Mutating a nanobody against a Kaiserbacteria carrier domain

The nanobody covered a surface formed by two helices and their neighbouring loops on a carrier domain-containing protein from Candidatus Kaiserbacteria. One helix ended in a charged loop, while the other presented a mixture of hydrophobic and polar side chains along its length.

Target sequence: MKKTIQQKVLDIIRDLSRSEKKLDDHTLLSVKYLDEGIIDSFTLVEMIATLEQRFGIKFSAGELTSQTFRTLAGVITIVEKNLAEQKK

Starting nanobody (VHH): EVQLVESGGGVVQPGGSLRLSCAASGSSFTIRRSAWYRQAPGKQRELVALIFSRGEKVSADSVKGRFTISRVNAKDTVYLQMNSLRPEDTALYYCYMYVRLRGRNIEYWGQGTLVTVSS

Structure prediction before any mutation:
Amino acid sequence: MKKTIQQKVLDIIRDLSRSEKKLDDHTLLSVKYLDEGIIDSFTLVEMIATLEQRFGIKFSAGELTSQTFRTLAGVITIVEKNLAEQKK
Amino acid sequence: EVQLVESGGGVVQPGGSLRLSCAASGSSFTIRRSAWYRQAPGKQRELVALIFSRGEKVSADSVKGRFTISRVNAKDTVYLQMNSLRPEDTALYYCYMYVRLRGRNIEYWGQGTLVTVSS
């Protein structure tokens, strides 16, 4: 069974999460994961490296500092954009 | 309580190879993920490689194709195979493990093992 981009991202985050809270997918996608303590600044490095390797992409500095990058829904959008640009 | 013991560091010529190992000891723990980090003088500690409990591996761009993380679950031991070493790989290498112990998630660090690549 093949997983969607969204499910792959959520699996990665649940593996990295420092939070003991169990959040549903909708909530996890929409919250600001750093503000909620799901990913701390140390673990963010692991998250970025994992996403880049899993999807074969490289986030730009502008993407990493963007408001969009502050939620997982936004991260998924940036991943999708990067993958679409590679196919051109 | 979990203790991490790194070994395998040393002095090597450019182009050479080293294998680092990190053995975890303690009772009643489960490793969720393991990693190697490194810190060169005057620089911040940086991720080198990571392995998840499911077996997925991640390497930093600077070491891709040269370094490989692996583990042996029966021994609670994680390895870093370092090939084609360069002077810029010189650093103190730290083992990191994120574990489940007595119902809590706890991180552990080793004391570090020094790798020197000298021409």

Residues are numbered sequentially along each chain, without an antibody numbering scheme. On the target, the first helix contributed R14, D15 and L16, and the loop beyond it ran from S17 to E20. The second helix contributed F42, E46, A49, T50, Q53 and R54, with K58 in a loop further on. All three CDRs of the binder and several framework residues faced this surface.

All structures and binding effects described here were computed, and none should be taken as an experimental measurement. In each round a script introduced one or more mutations into the current lead, the best design up to that point, and the variant was compared with that lead. Mutations always refer to the binder.

Round 1. L50S, in CDR2, was predicted to impair binding severely. The leucine had rested against target E46, and with serine the complex could no longer be modelled reliably. Although glutamate is charged at its tip, its stem offers a nonpolar surface. Serine was probably too short and too polar to cover that stem as leucine had. The starting design remained the lead.

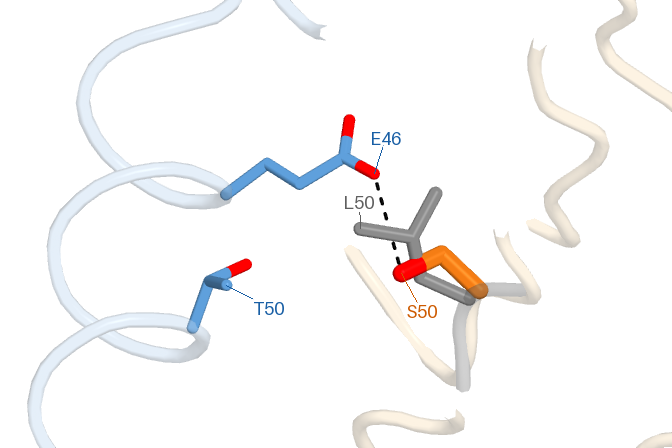
Close-up of L50S near target E46 and T50, with the old side chain in gray, the new one in orange and the target's residues in blue. Here and below, any dashes link polar atoms that lie close in one sampled model; the text counts only contacts that most of the models share.

Round 2. With R54I, also in CDR2, computed binding fell sharply. Binder R54 had formed a salt bridge with target D15 on the first helix, whereas the isoleucine variant had no dependable placement on the target. Isoleucine has neither the charge nor the reach of arginine, so it presumably left the aspartate without this partner. The arginine was retained.

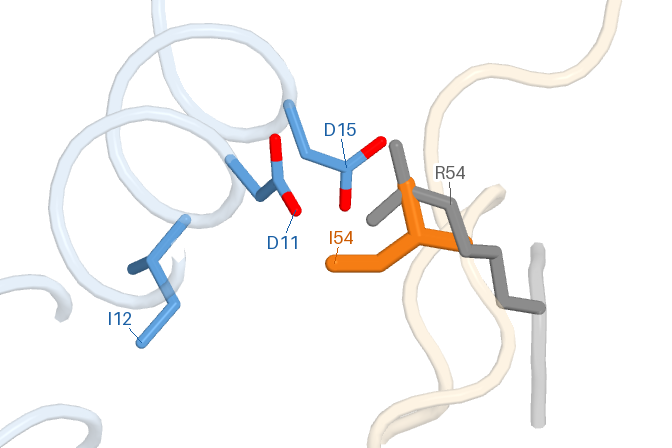
Close-up of binder R54I with target D11, I12 and D15.

Round 3. The CDR1 mutation R33G caused a large drop in predicted binding. Binder R33 had spanned both target helices, donating a hydrogen bond to the backbone of D15, lying against L16 and forming a salt bridge with E46. It also sat close to the like charge of target R18, but any relief from removing that repulsion was apparently outweighed. Glycine offered no side chain for these interactions and may have loosened the loop as well. No convincing complex emerged, and the lead was unchanged.

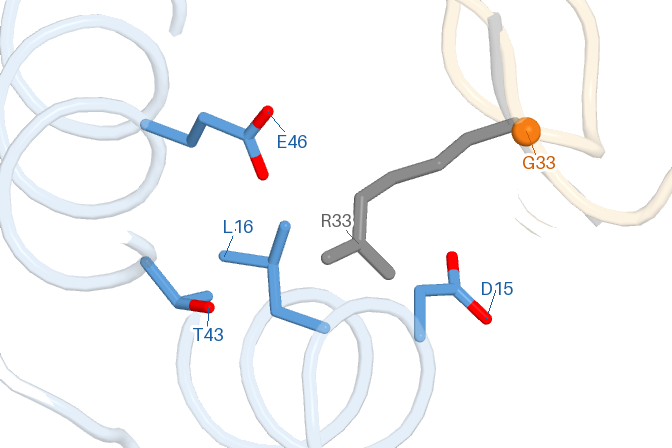
Close-up of R33G, overlaid on the earlier design's pose, with target D15, L16, T43 and E46.

Round 4. Y98W, in CDR3, was predicted to improve binding. Both the tyrosine and the tryptophan lay against target R18. An aromatic face is a natural partner for arginine, and the broader indole may have covered it more effectively. The contacts did not fully explain the gain, however, since binder R32 lost its hydrogen bonds to the backbone of target R14 and D15, and binder Y37 lost its packing against target E46. The W98 variant became the current lead.

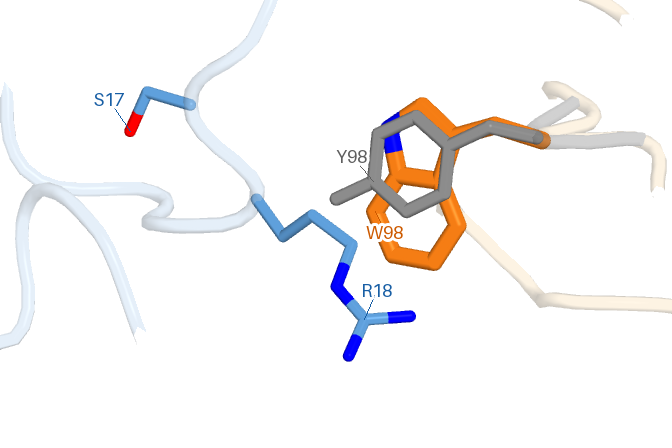
Close-up of Y98W with target S17 and R18.

Round 5. E56D, in CDR2, left computed binding essentially unchanged. The glutamate had formed a salt bridge with the target's R54, and the aspartate formed the same one. This pairing seemed able to accommodate a side chain shorter by one methylene, with the negative charge preserved. As the mutation offered no clear advantage, the lead kept E56.

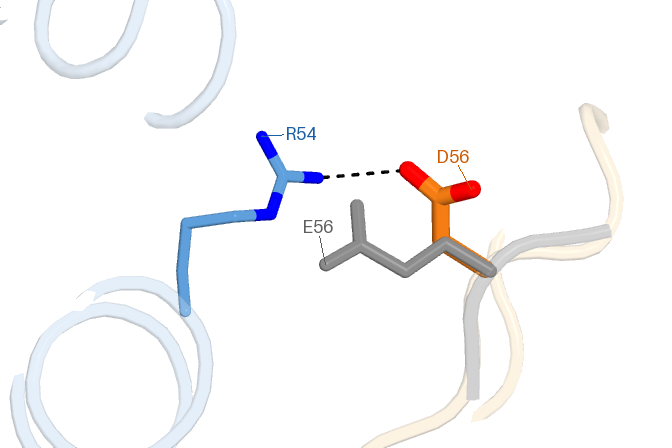
Close-up of E56D with the target's R54.

Round 6. Computed binding went down steeply with Y96A in CDR3. The tyrosine had hydrogen-bonded to target R18 and packed against target F42, linking the charged loop to the second helix. Alanine made no persistent contact with the target. Binder N105 gained a backbone hydrogen bond to target E20, but this evidently did not compensate. The missing ring probably left a gap beside F42, although its effect could not be separated from that of the missing hydroxyl. Y96 stayed.

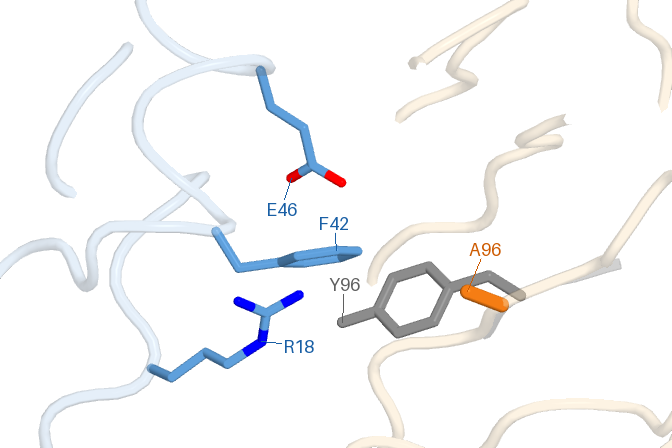
Close-up of Y96A with target R18, F42 and E46.

Round 7. For K57T, in CDR2, computed binding went up. Lysine and threonine each made a backbone hydrogen bond to target Q53, so the contacts gave no direct explanation. Threonine is branched at its beta carbon and suits extended backbone conformations, and it may have steadied this stretch of the binder. Removing a positive charge in the general vicinity of the target's R54 was another possible contribution. T57 joined W98 in the current lead.

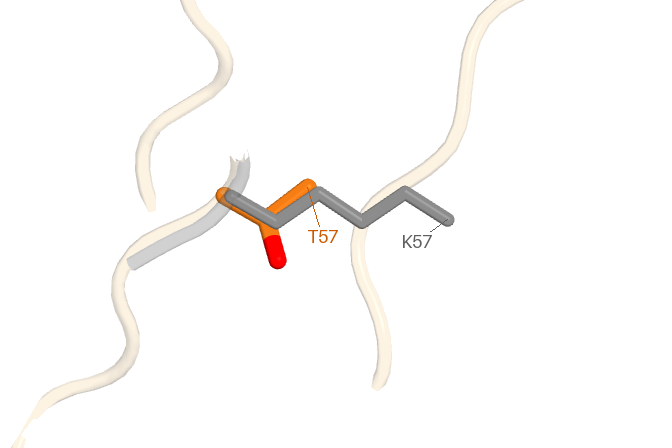
Close-up of K57T, with no target residue near enough to be drawn.

Round 8. E107D, in CDR3, was predicted to impair binding. The salt bridge to target R18 was present with both glutamate and aspartate, so the decline did not come from a missing contact. With tryptophan at binder position 98 lying against the same arginine, the shorter acid may have reached it with less favourable geometry. The lead kept E107.

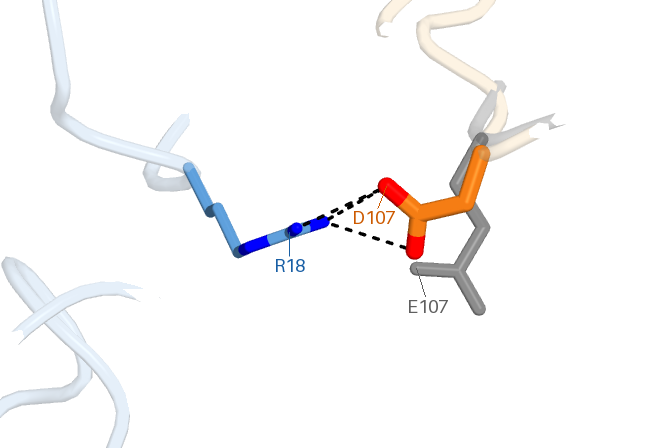
Close-up of E107D with target R18.

Round 9. V58Y, in CDR2, lowered predicted binding drastically. The valine had nestled against A49, T50 and Q53 on the target's second helix, while the tyrosine variant did not settle into a trustworthy binding mode. The small side chains of A49 and T50 let the binder approach this helix closely, and a phenol ring was probably too bulky for the available space. The mutation was discarded.

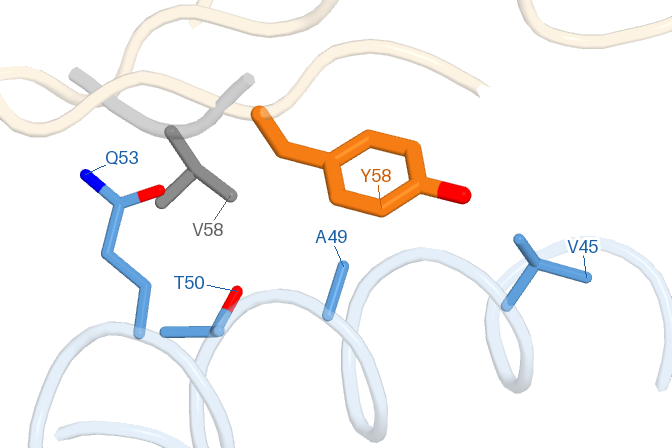
Close-up of V58Y with target V45, A49, T50 and Q53.

Round 10. The pair V58A/Y96M, in CDR2 and CDR3, was predicted to impair binding heavily. In the lead, V58 had touched target A49, T50 and Q53, and Y96 had engaged target R18 and F42. The variant's position on the target was too uncertain to assign new contacts. Alanine would fill less space than valine, and methionine lacks both the ring and the hydroxyl of tyrosine. Either or both could have been responsible, and neither was carried forward.

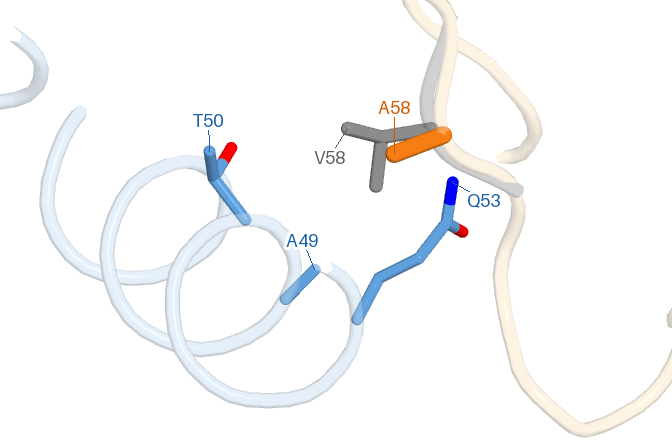
Close-up of V58A, overlaid on the earlier design's pose, with target A49, T50 and Q53.

Round 11. N105D, in CDR3, brought a large fall in computed binding. The asparagine had hydrogen-bonded to target E20, and no reliable complex was obtained with aspartate. The two side chains are nearly identical in shape, but the mutation replaced an amide that can donate hydrogen bonds with a negatively charged acceptor. Repulsion from E20 was the likely cause, and N105 was kept.

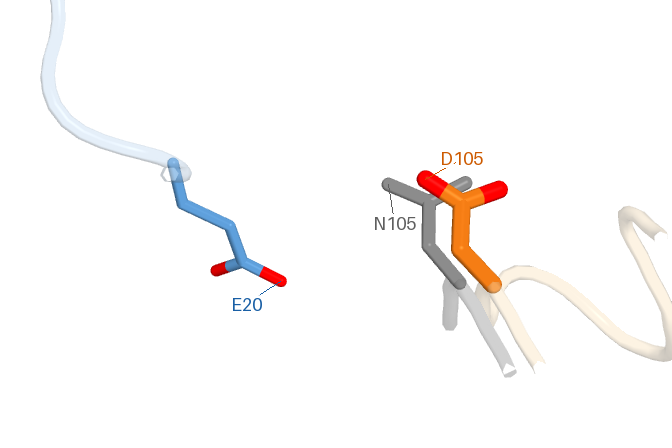
Close-up of N105D with target E20.

Round 12. With V58L, predicted binding was far weaker. Leucine still packed against target A49, T50 and Q53, as valine had, so the list of partners did not account for the loss. Leucine is longer and branches further from the backbone, and it may have held the binder slightly off the helix or adopted a strained conformation. Hydrophobic character alone seemed insufficient here. The lead retained valine.

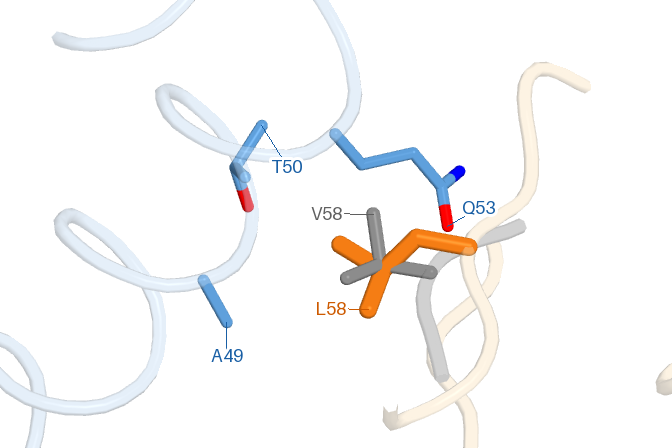
Close-up of V58L with target A49, T50 and Q53.

Round 13. Computed binding dropped greatly with V58Q. Valine's fit against target A49, T50 and Q53 gave way to an arrangement that could not be predicted with confidence. Glutamine could in principle hydrogen-bond to T50 or Q53, but it is longer and more flexible than valine, and its amide is costly to bury. Like tyrosine and leucine, it probably did not match the shape of this site, and it was not adopted.

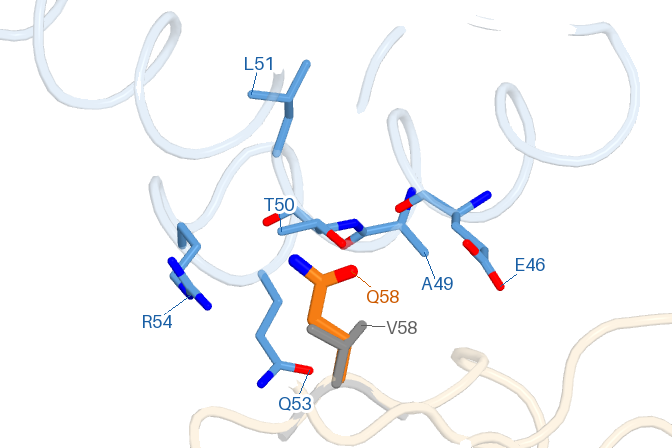
Close-up of V58Q, overlaid on the earlier design's pose, with target residues including A49, T50 and Q53.

Round 14. R33F, in CDR1, was predicted to weaken binding severely. In the current lead, the arginine hydrogen-bonded to the backbone of target D15 and L16, packed against L16 and paired with E46, while remaining near target R18. The phenylalanine variant had no well-defined bound position. Its ring restored the bulk that glycine had lacked, but supplied neither charge nor side-chain hydrogen-bond donors. Together, the two mutations suggested that this site depended on the guanidinium group, so R33 stayed.

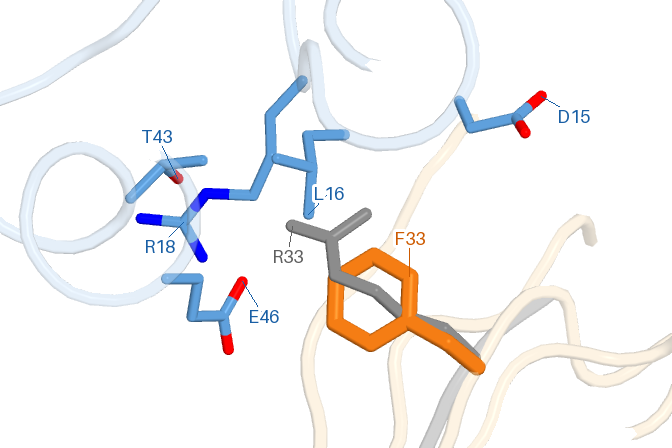
Close-up of R33F, overlaid on the earlier design's pose, with target D15, L16, R18, T43 and E46.

Round 15. W98F/E107D, both in CDR3, was predicted to improve binding. Phenylalanine took over the packing against target R18, and aspartate preserved the salt bridge to it. Around them the interface shifted. Binder R32 gained hydrogen bonds to the backbone of target D15 and S17, while binder R33 lost its bond to the D15 backbone. At target E20, binder R100 lost a salt bridge and binder N105 exchanged its earlier hydrogen bond for one through its backbone. E107D alone had lowered computed binding in round 8, so the smaller ring may have let R18 settle where the shorter acid suited it. However, W98F was never tried alone, and it could have helped in spite of the aspartate. Both mutations entered the current lead.

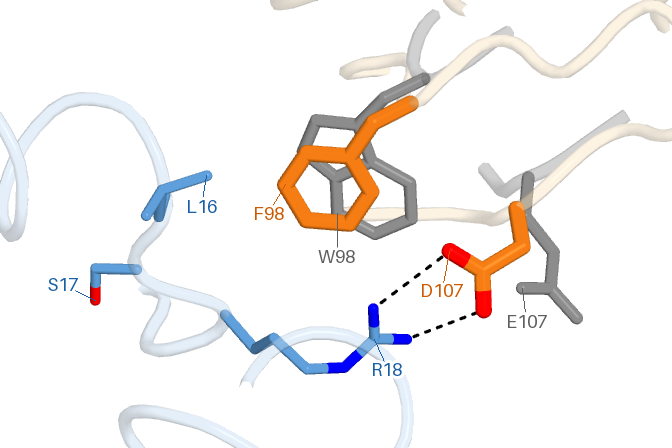
Close-up of W98F/E107D with target L16, S17 and R18.

Round 16. D107P sent computed binding sharply down. Proline still touched target R18, but the salt bridge was gone, and binder R32 lost its hydrogen bond to the backbone of target S17. Some earlier interactions returned, namely those of binder R33 with the target D15 backbone and of binder R100 and N105 with target E20, without rescuing the variant. Loss of the charge opposite R18 was a likely cause, and proline may also have distorted the base of CDR3. The lead kept D107.

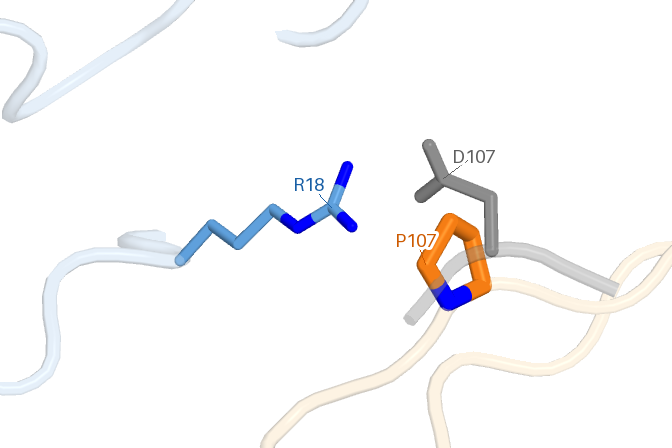
Close-up of D107P with target R18.

Round 17. V58P was predicted to impair binding greatly. Proline maintained contact with target T50 and Q53 but no longer reached A49, and a new hydrogen bond from binder K64 to target Q53 did not make up the difference. Although close to valine in size, proline has a different shape, lacks a backbone NH and constrains the chain. It probably fitted the helix less well, and the lead was left as it stood.

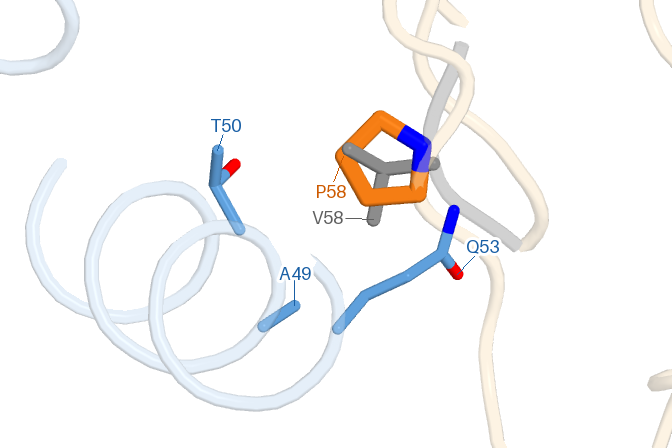
Close-up of V58P with target A49, T50 and Q53.

The best design overall was the lead from round 15, carrying K57T/Y98F/E107D relative to the starting nanobody. Its predicted binding was far better than that of the start, and its interface was modelled with confidence.

Final nanobody: EVQLVESGGGVVQPGGSLRLSCAASGSSFTIRRSAWYRQAPGKQRELVALIFSRGETVSADSVKGRFTISRVNAKDTVYLQMNSLRPEDTALYYCYMFVRLRGRNIDYWGQGTLVTVSS

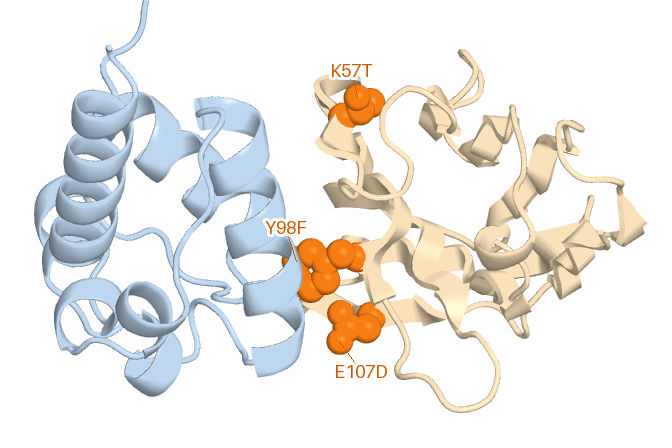
The whole final complex, with the target in pale blue, the binder in pale orange and the side chains that differ from the start as orange spheres.

For the target's first helix, the predictions favoured long, positively charged side chains on the binder. R54 paired with target D15, and R33 linked the backbone of target L16 to the carboxylate of E46. Replacing either with the nonpolar or minimal residues tried was very costly in the models. Binder R32 and F52 completed this part of the final interface, with backbone hydrogen bonds and packing respectively, but neither was varied.

Along the second helix, the predictions favoured closely fitting nonpolar surfaces: binder L50 against target E46, binder Y96 against target F42 and, most consistently, binder V58 against target A49, T50 and Q53. They argued against shrinking positions 50 and 96, and against larger residues or proline at 58. Threonine was preferred to lysine at binder position 57, and either acid served at 56 opposite the target's R54. Framework residues Y37, L47, D61 and W109 also made contacts, though their importance went untested.

At the charged loop, the predictions favoured an aromatic ring at binder position 98 and an acid at 107, both facing target R18. These were best chosen together, since aspartate appeared in the best design alongside phenylalanine but lowered computed binding alongside tryptophan. The changes to avoid here were proline at 107 and a negative charge at 105, where the neutral asparagine suited the approach to target E20.